A tyrosine on one of the helices of the target, a DUF7674 domain-containing protein, offered a broad aromatic ring at the centre of the binding site. Around it lay a histidine, small polar groups and short hydrophobic stretches, with a glutamate on either flank.

Target sequence: MKQFNESLVRKMERLASITISSLQLGKKARTKRCLALADELLSKGNEEMKNAITNVYLYSVSHYLELNRYPISKMLPVTLRNEYVKQINTSGV

Starting minibinder, 64 residues: MSILERRFKRLSKVGQKAVKEVLEAKKKGFSKKEIQEIIEKLRKKFKNGGMYYQFKHHVKIVLQ

This is the structural model for those sequences.
Amino acid sequence: MKQFNESLVRKMERLASITISSLQLGKKARTKRCLALADELLSKGNEEMKNAITNVYLYSVSHYLELNRYPISKMLPVTLRNEYVKQINTSGV
Amino acid sequence: MSILERRFKRLSKVGQKAVKEVLEAKKKGFSKKEIQEIIEKLRKKFKNGGMYYQFKHHVKIVLQ
């Protein structure tokens, strides 16, 4: 079972908050940069980073996007989108 | 199925049980502080911090 880094959790919570705040303020360029950064971290990060992006960042941001009916498939870069699909197809194991 | 129901099913079995425990405490009139103490005590039941974070996130949204 993968270990979860608590300090990295806080950093990813902050990145998720910044992304959501940017969405709320209509700052499209900042939103795209936040999503691109998270996508790069998921793609190129070590296991601890991949876990934090998946379980903290994406989980939180996707919740906001779902609640506010954003076009998630168009907004998420490919690595985040693939992980999102995995999340919605997974029953809690 | 509602968004909250779908996201509840994405939680682990431990997370689903933990959500139910928190919701029962809220229904019984536990204070905000008491509920937070329950949430913190439940950390021990999670072997994975990511699953614990998802549980905390879910209850935050439901209890808004």
């Amino acid at each position: 079972m993968k270990q979860f880094n608590e300090s990295l959790v806080r950093k990813m919570e902050r990145l998720a908050s910044i992304t959501i705040s940017s969405l709320q303020l209509g700052k499209k360029a900042r939103t795209k940069r936040c999503l691109a950064l998270a996508d790069e971290l998921l793609s190129k990060g070590n296991e601890e980073m991949k876990n934090a992006i998946t379980n903290v960042y994406l989980y939180s941001v996707s919740h906001y996007l779902e609640l506010n009916r954003y076009p998630i498939s168009k907004m998420l870069p490919v690595t985040l989108r693939n992980e999102y699909v995995k999340q919605i197809n997974t029953s809690g194991v | 199925m509602s968004i909250l129901e779908r996201r509840f099913k994405r939680l682990s079995k431990v997370g689903q049980k933990a959500v139910k425990e928190v919701l029962e405490a809220k229904k019984k009139g536990f204070s905000k502080k008491e509920i937070q103490e329950i949430i913190e005590k439940l950390r021990k039941k999670f072997k994975n911090g990511g699953m614990y974070y998802q549980f905390k996130h879910h209850v935050k949204i439901v209890l808004q």

All structures and outcomes were computed rather than measured, and each change in binding reflects how a structure prediction model judged that variant's interface.

The binder initially met the target with its first and fourth helices. From helix 1, Arg7 lay against target Tyr59 and His63, hydrogen bonded to this stretch and formed a salt bridge with target Glu66. From helix 4, Tyr53, Gln54 and His57 covered a surface running from target Val9 and Glu13 across to His63. Each candidate was made from the best design so far, called the template.

The first candidate carried G49P, Y53H and I61Q, all in helix 4, and the combination was predicted to be neutral. Proline settled against target Phe4, which glycine had only grazed. Histidine at position 53 gained a hydrogen bond to target Glu13 but gave up the tyrosine's contacts with target Val9 and Ser60, while glutamine, like isoleucine, rested on target His63. Gains and losses may have cancelled, and the starting design remained the template.

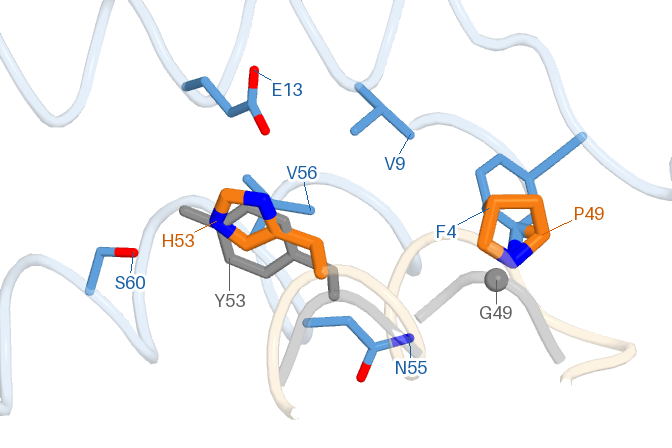
Y53H and G49P near target Phe4, Glu13 and Ser60, with old side chains in gray, new ones in orange and target residues in blue. These views use one predicted model apiece and draw its polar contacts as dashes; some don't hold up in repeat predictions, and the text doesn't count them.

With I3V and G49P, predicted affinity increased. The smaller valine in helix 1 preserved the packing against target Glu66 and Leu67, proline again met target Phe4, and binder Gln54 acquired a hydrogen bond to the backbone of target Asn55. Proline offers an aromatic ring more nonpolar surface than glycine does, although neither replacement was tested alone. Both entered the template.

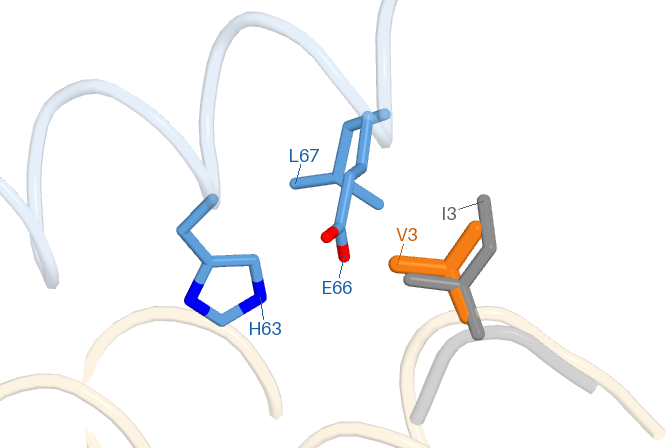
I3V beside target His63, Glu66 and Leu67.

The combination of V3I, K20R and Q36E was predicted to be tolerated, with no clear gain. Isoleucine touched the same target residues as valine, and binder positions 20 and 36, in helices 2 and 3, made no lasting contact with the target. This hinted that the preceding gain owed more to proline than to valine. The template was unchanged.

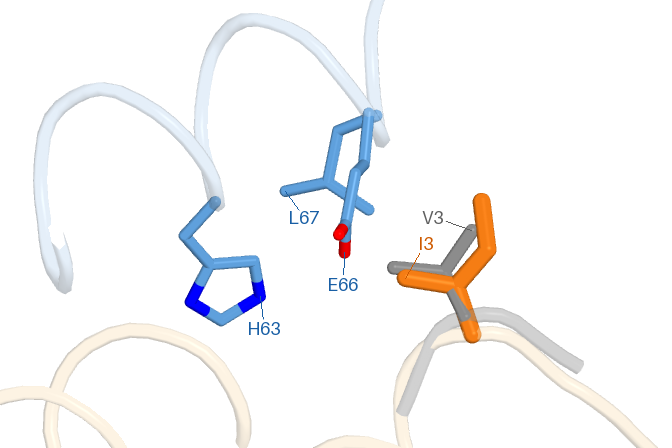
V3I with target His63, Glu66 and Leu67.

Predicted affinity decreased when M1R, L4F and Q54S were introduced together. The model could no longer place the binder reliably, so the new contacts were unknown. In the template, Gln54 had bonded to the backbone of target Asn55 and leaned on target Tyr59, a span that serine may be too short to cover. Extra bulk at binder position 4, near target His63, or the new charge at the binder's N terminus could also have contributed. None was retained.

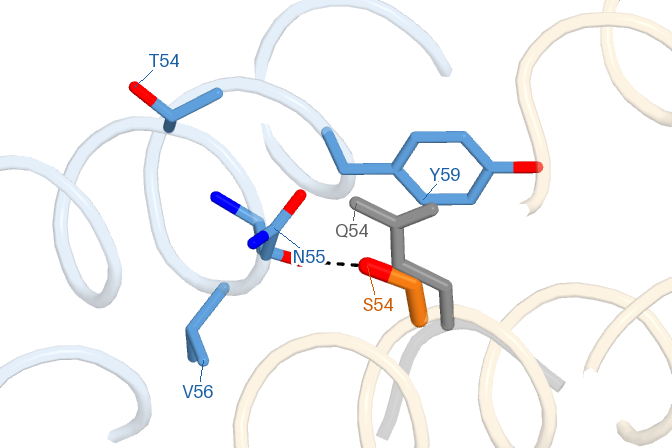
Q54S near target Asn55, Val56 and Tyr59.

The replacements M1F, L11N and R43A were predicted to be strongly deleterious and were discarded. No dependable complex emerged. Arg43, in binder helix 3, had formed a salt bridge with target Glu6 that alanine could not supply. Of the binder's loop residues, Leu11 had only brushed target Tyr59 and Met1 had no regular partner. The missing charge pair was therefore a plausible cause, though not an isolated one.

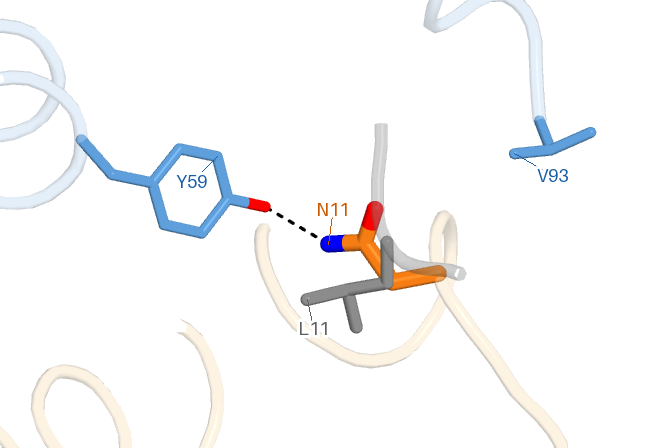
L11N with target Tyr59 and Val93.

For V3E, R7G and H57M, predicted affinity decreased sharply, and the template was kept. The binder's placement was uncertain, but the old contacts suggested reasons. Glycine removed the arginine side chain that had engaged target Tyr59, Ser62, His63 and Glu66, and it may also have loosened helix 1. Glutamate put a negative charge where valine had touched target Glu66, and methionine replaced a ring that had hydrogen bonded to target His63.

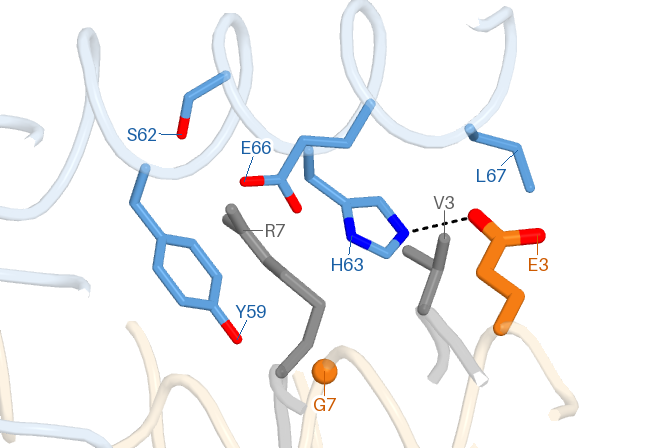
R7G and V3E facing target Tyr59, Ser62, His63, Glu66 and Leu67.

The single replacement G50H was predicted to be highly advantageous. Glycine, early in helix 4, had scarcely reached target Asn55 and Val56. Histidine packed against both, extended to target Asn51 and hydrogen bonded to Asn55. Elsewhere, binder Arg10 exchanged target Ile88 for Gln87 and Ser91, and binder Ile61 reached target Leu67. A ring able both to pack and to hydrogen bond apparently suited this partly polar patch, and His50 joined the template.

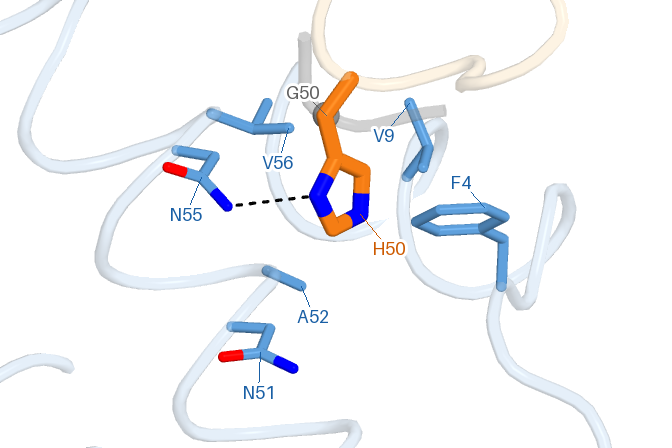
G50H among target Asn51, Asn55 and Val56.

When H50N was tried at the same position, predicted affinity decreased. Asparagine still touched target Asn55 and Val56, but lost the hydrogen bond and the contact with target Asn51. New packing between binder Met51 and target Asn55 did not appear to compensate. Polarity without the reach of the ring seemed insufficient, and histidine stayed.

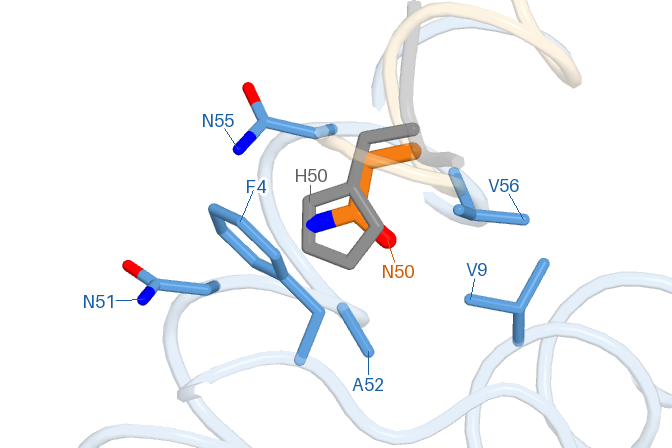
H50N among target Asn51, Asn55 and Val56.

The neighbouring replacement P49M was predicted to be damaging. Proline had rested on target Phe4 and Glu6, whereas methionine lay against target Val9. Binder Tyr53 also gained contact with Val9, but binder Arg43, Asn48 and His50 lost, respectively, a salt bridge to target Glu6, packing on Phe4 and the hydrogen bond to Asn55. The rigid proline may have held the start of helix 4 in a useful position, and it was retained.

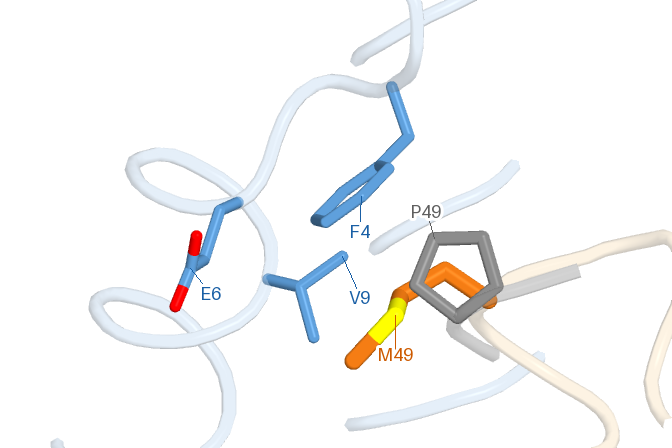
P49M near target Phe4, Glu6 and Val9.

A candidate bearing K28R, Y53H and H57F showed an increase in predicted affinity. Binder His53 hydrogen bonded to target Ser60, as tyrosine had, and also to target Glu13 and the backbone of Val56. Phenylalanine at position 57 surrendered a hydrogen bond to target His63 but kept the old packing and reached the nonpolar target Ile20. Binder Leu4, Lys56 and His58 gained contacts with target Leu67, Glu13 and His63, respectively, while binder Arg28 stayed out of the interface. Each ring may have matched its surroundings better, but the credit could not be divided. All three replacements were carried forward.

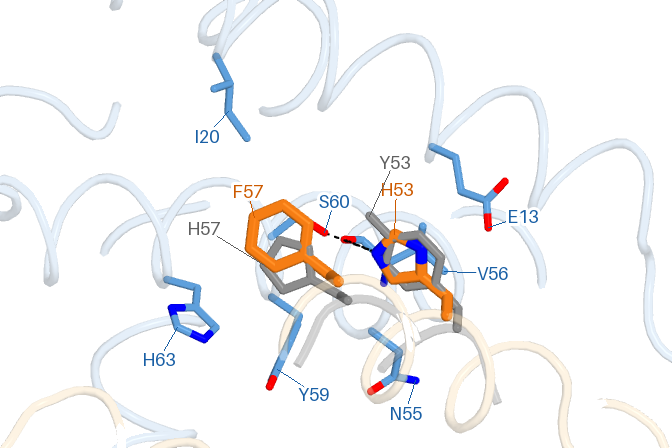
Y53H and H57F with target Glu13, Ile20, Val56, Tyr59, Ser60 and His63.

V59A was predicted to be neutral. Although this binder position belonged to helix 4, neither valine nor alanine made a persistent contact with the target, which probably explained the indifference. The template kept valine.

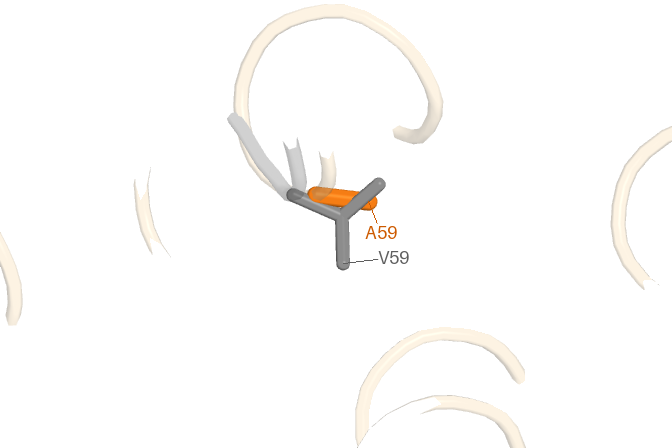
V59A, with no target residue close enough to be drawn.

With H53N alone, predicted affinity decreased greatly, and the candidate was set aside. The model found no convincing arrangement for the complex. Asparagine can form hydrogen bonds, but it is smaller than either histidine or tyrosine, and may have been unable to bridge target Glu13 and Ser60 while covering Val56.

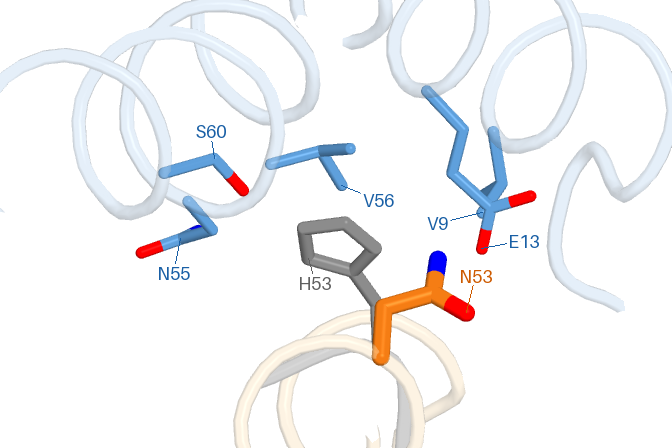
H53N, laid onto the template's pose, near target Glu13, Val56 and Ser60.

Together, L11F, H50G and K56L were predicted to be severely damaging. Glycine gave up the histidine's packing and its hydrogen bond to target Asn55, and leucine lost the lysine's salt bridge to target Glu13. Phenylalanine, like the leucine before it, only skimmed target Tyr59. Hydrogen bonds from binder His53 to the target Val56 backbone and from binder His58 to target His63 also disappeared. The result agreed with the earlier evidence for histidine at position 50, and the template stood.

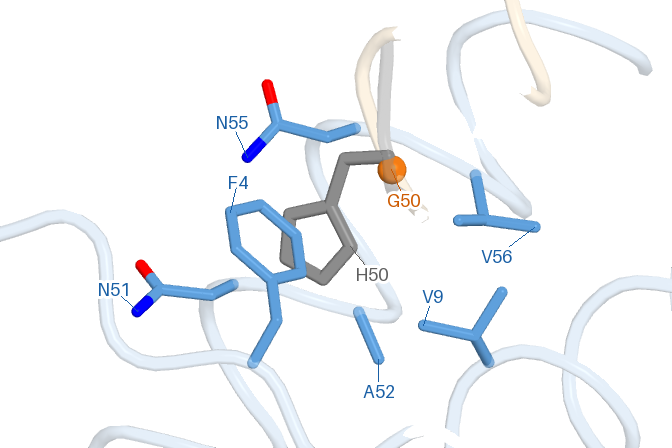
H50G beside target Asn51, Asn55 and Val56.

The set K32E, M51A and I61A was predicted to be beneficial and was adopted into the template. Binder positions 32 and 51, in helices 3 and 4, had no stable target partner before or after. Alanine at position 61 largely withdrew from target His63 and Leu67, against which isoleucine had packed. The contacts did not explain this gain.

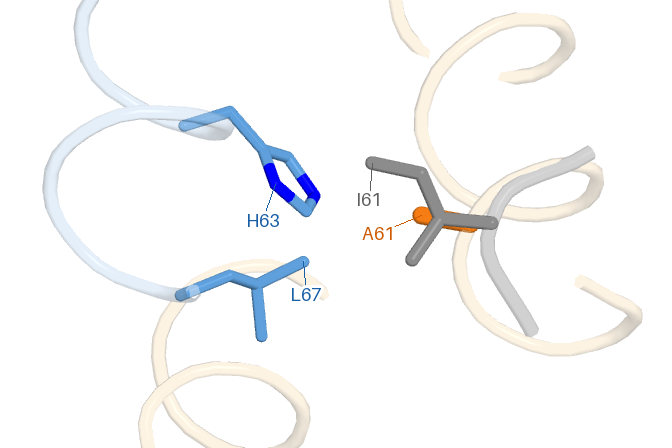
I61A opposite target His63 and Leu67.

On introduction of V3Q, R7D and K56R, predicted affinity decreased steeply, and none was kept. The binding geometry was left unresolved. Aspartate placed a short, negative side chain where arginine had paired with target Glu66, so repulsion was a reasonable inference. The replacements at binder positions 3 and 56 were chemically milder but could not be excluded as causes.

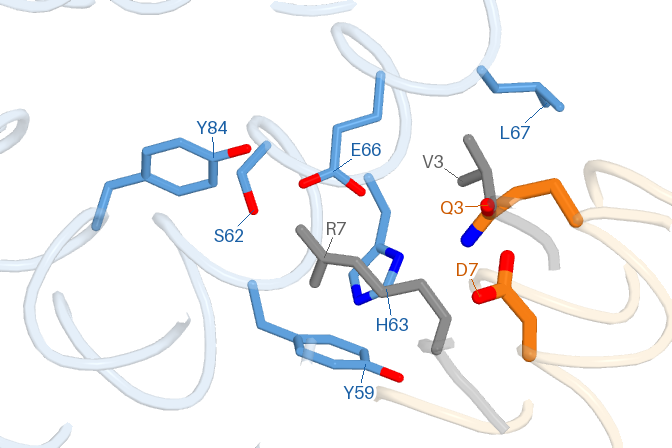
R7D and V3Q near target Tyr59, Ser62, His63, Glu66 and Leu67.

L4K, in helix 1, was predicted to be strongly deleterious. Lysine still packed against target Leu67, and the only contact lost was the hydrogen bond from binder His58 to target His63. The cost of partly burying a charge beside a hydrophobic residue may account for the size of the effect. Leucine remained in the template.

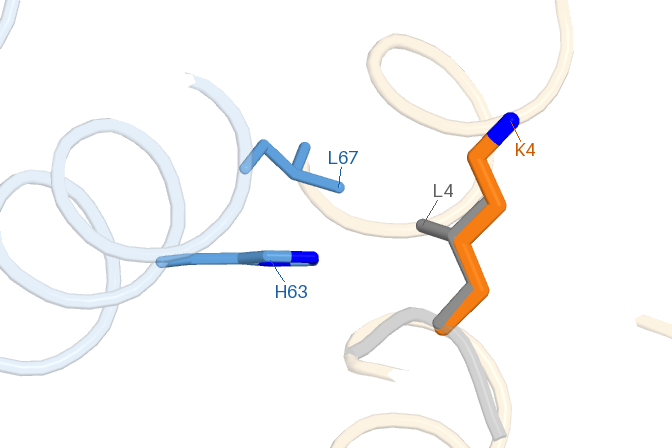
L4K beside target His63 and Leu67.

The candidate with R6H, H50E and Q54F showed a large decrease in predicted affinity and was not adopted. Its position on the target could not be assigned with confidence. Each replacement removed a side chain with a polar partner: binder Arg6 had paired with target Glu66, while binder His50 and Gln54 had hydrogen bonded to target Asn55. Any of these changes might have been responsible.

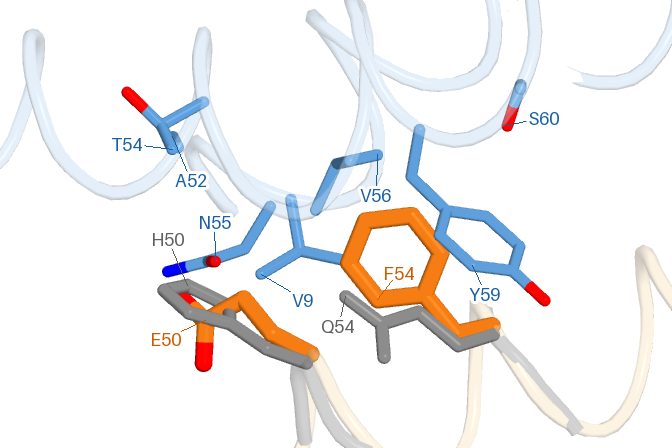
H50E and Q54F, laid onto the template's pose, with target Asn55, Val56 and Tyr59.

The best design was thus the template carrying I3V, K28R, K32E, G49P, G50H, M51A, Y53H, H57F and I61A. Its predicted affinity was far above that of the starting design, and its interface was modelled with confidence.

Final sequence: MSVLERRFKRLSKVGQKAVKEVLEAKKRGFSEKEIQEIIEKLRKKFKNPHAYHQFKFHVKAVLQ

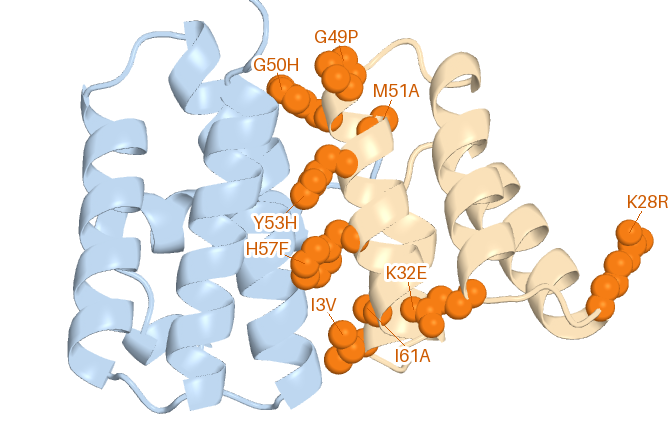
The final complex, with the target in pale blue, the binder in pale orange and side chains that differ from the start as orange spheres.

For this target, the predictions favored a binder whose helix 4 presented a series of rings: proline at 49, histidine at 50 against target Asn51, Asn55 and Val56, histidine at 53 between target Glu13 and Ser60, and phenylalanine at 57 beside target Ile20 and Tyr59. Single replacements supported the first three positions most directly. Binder Gln54, Lys56 and His58 added polar links to target Asn55, Glu13 and His63. On helix 1, the favored pattern was aliphatic side chains at 3 and 4 against target Leu67 and arginines at 6 and 7 facing target Glu66, although the arginines were only tested in combinations. The predictions argued against asparagine at binder positions 50 or 53, glycine at 50, methionine at 49 and lysine at 4, and, less certainly, against removing the positive charges that met the target's flanking glutamates.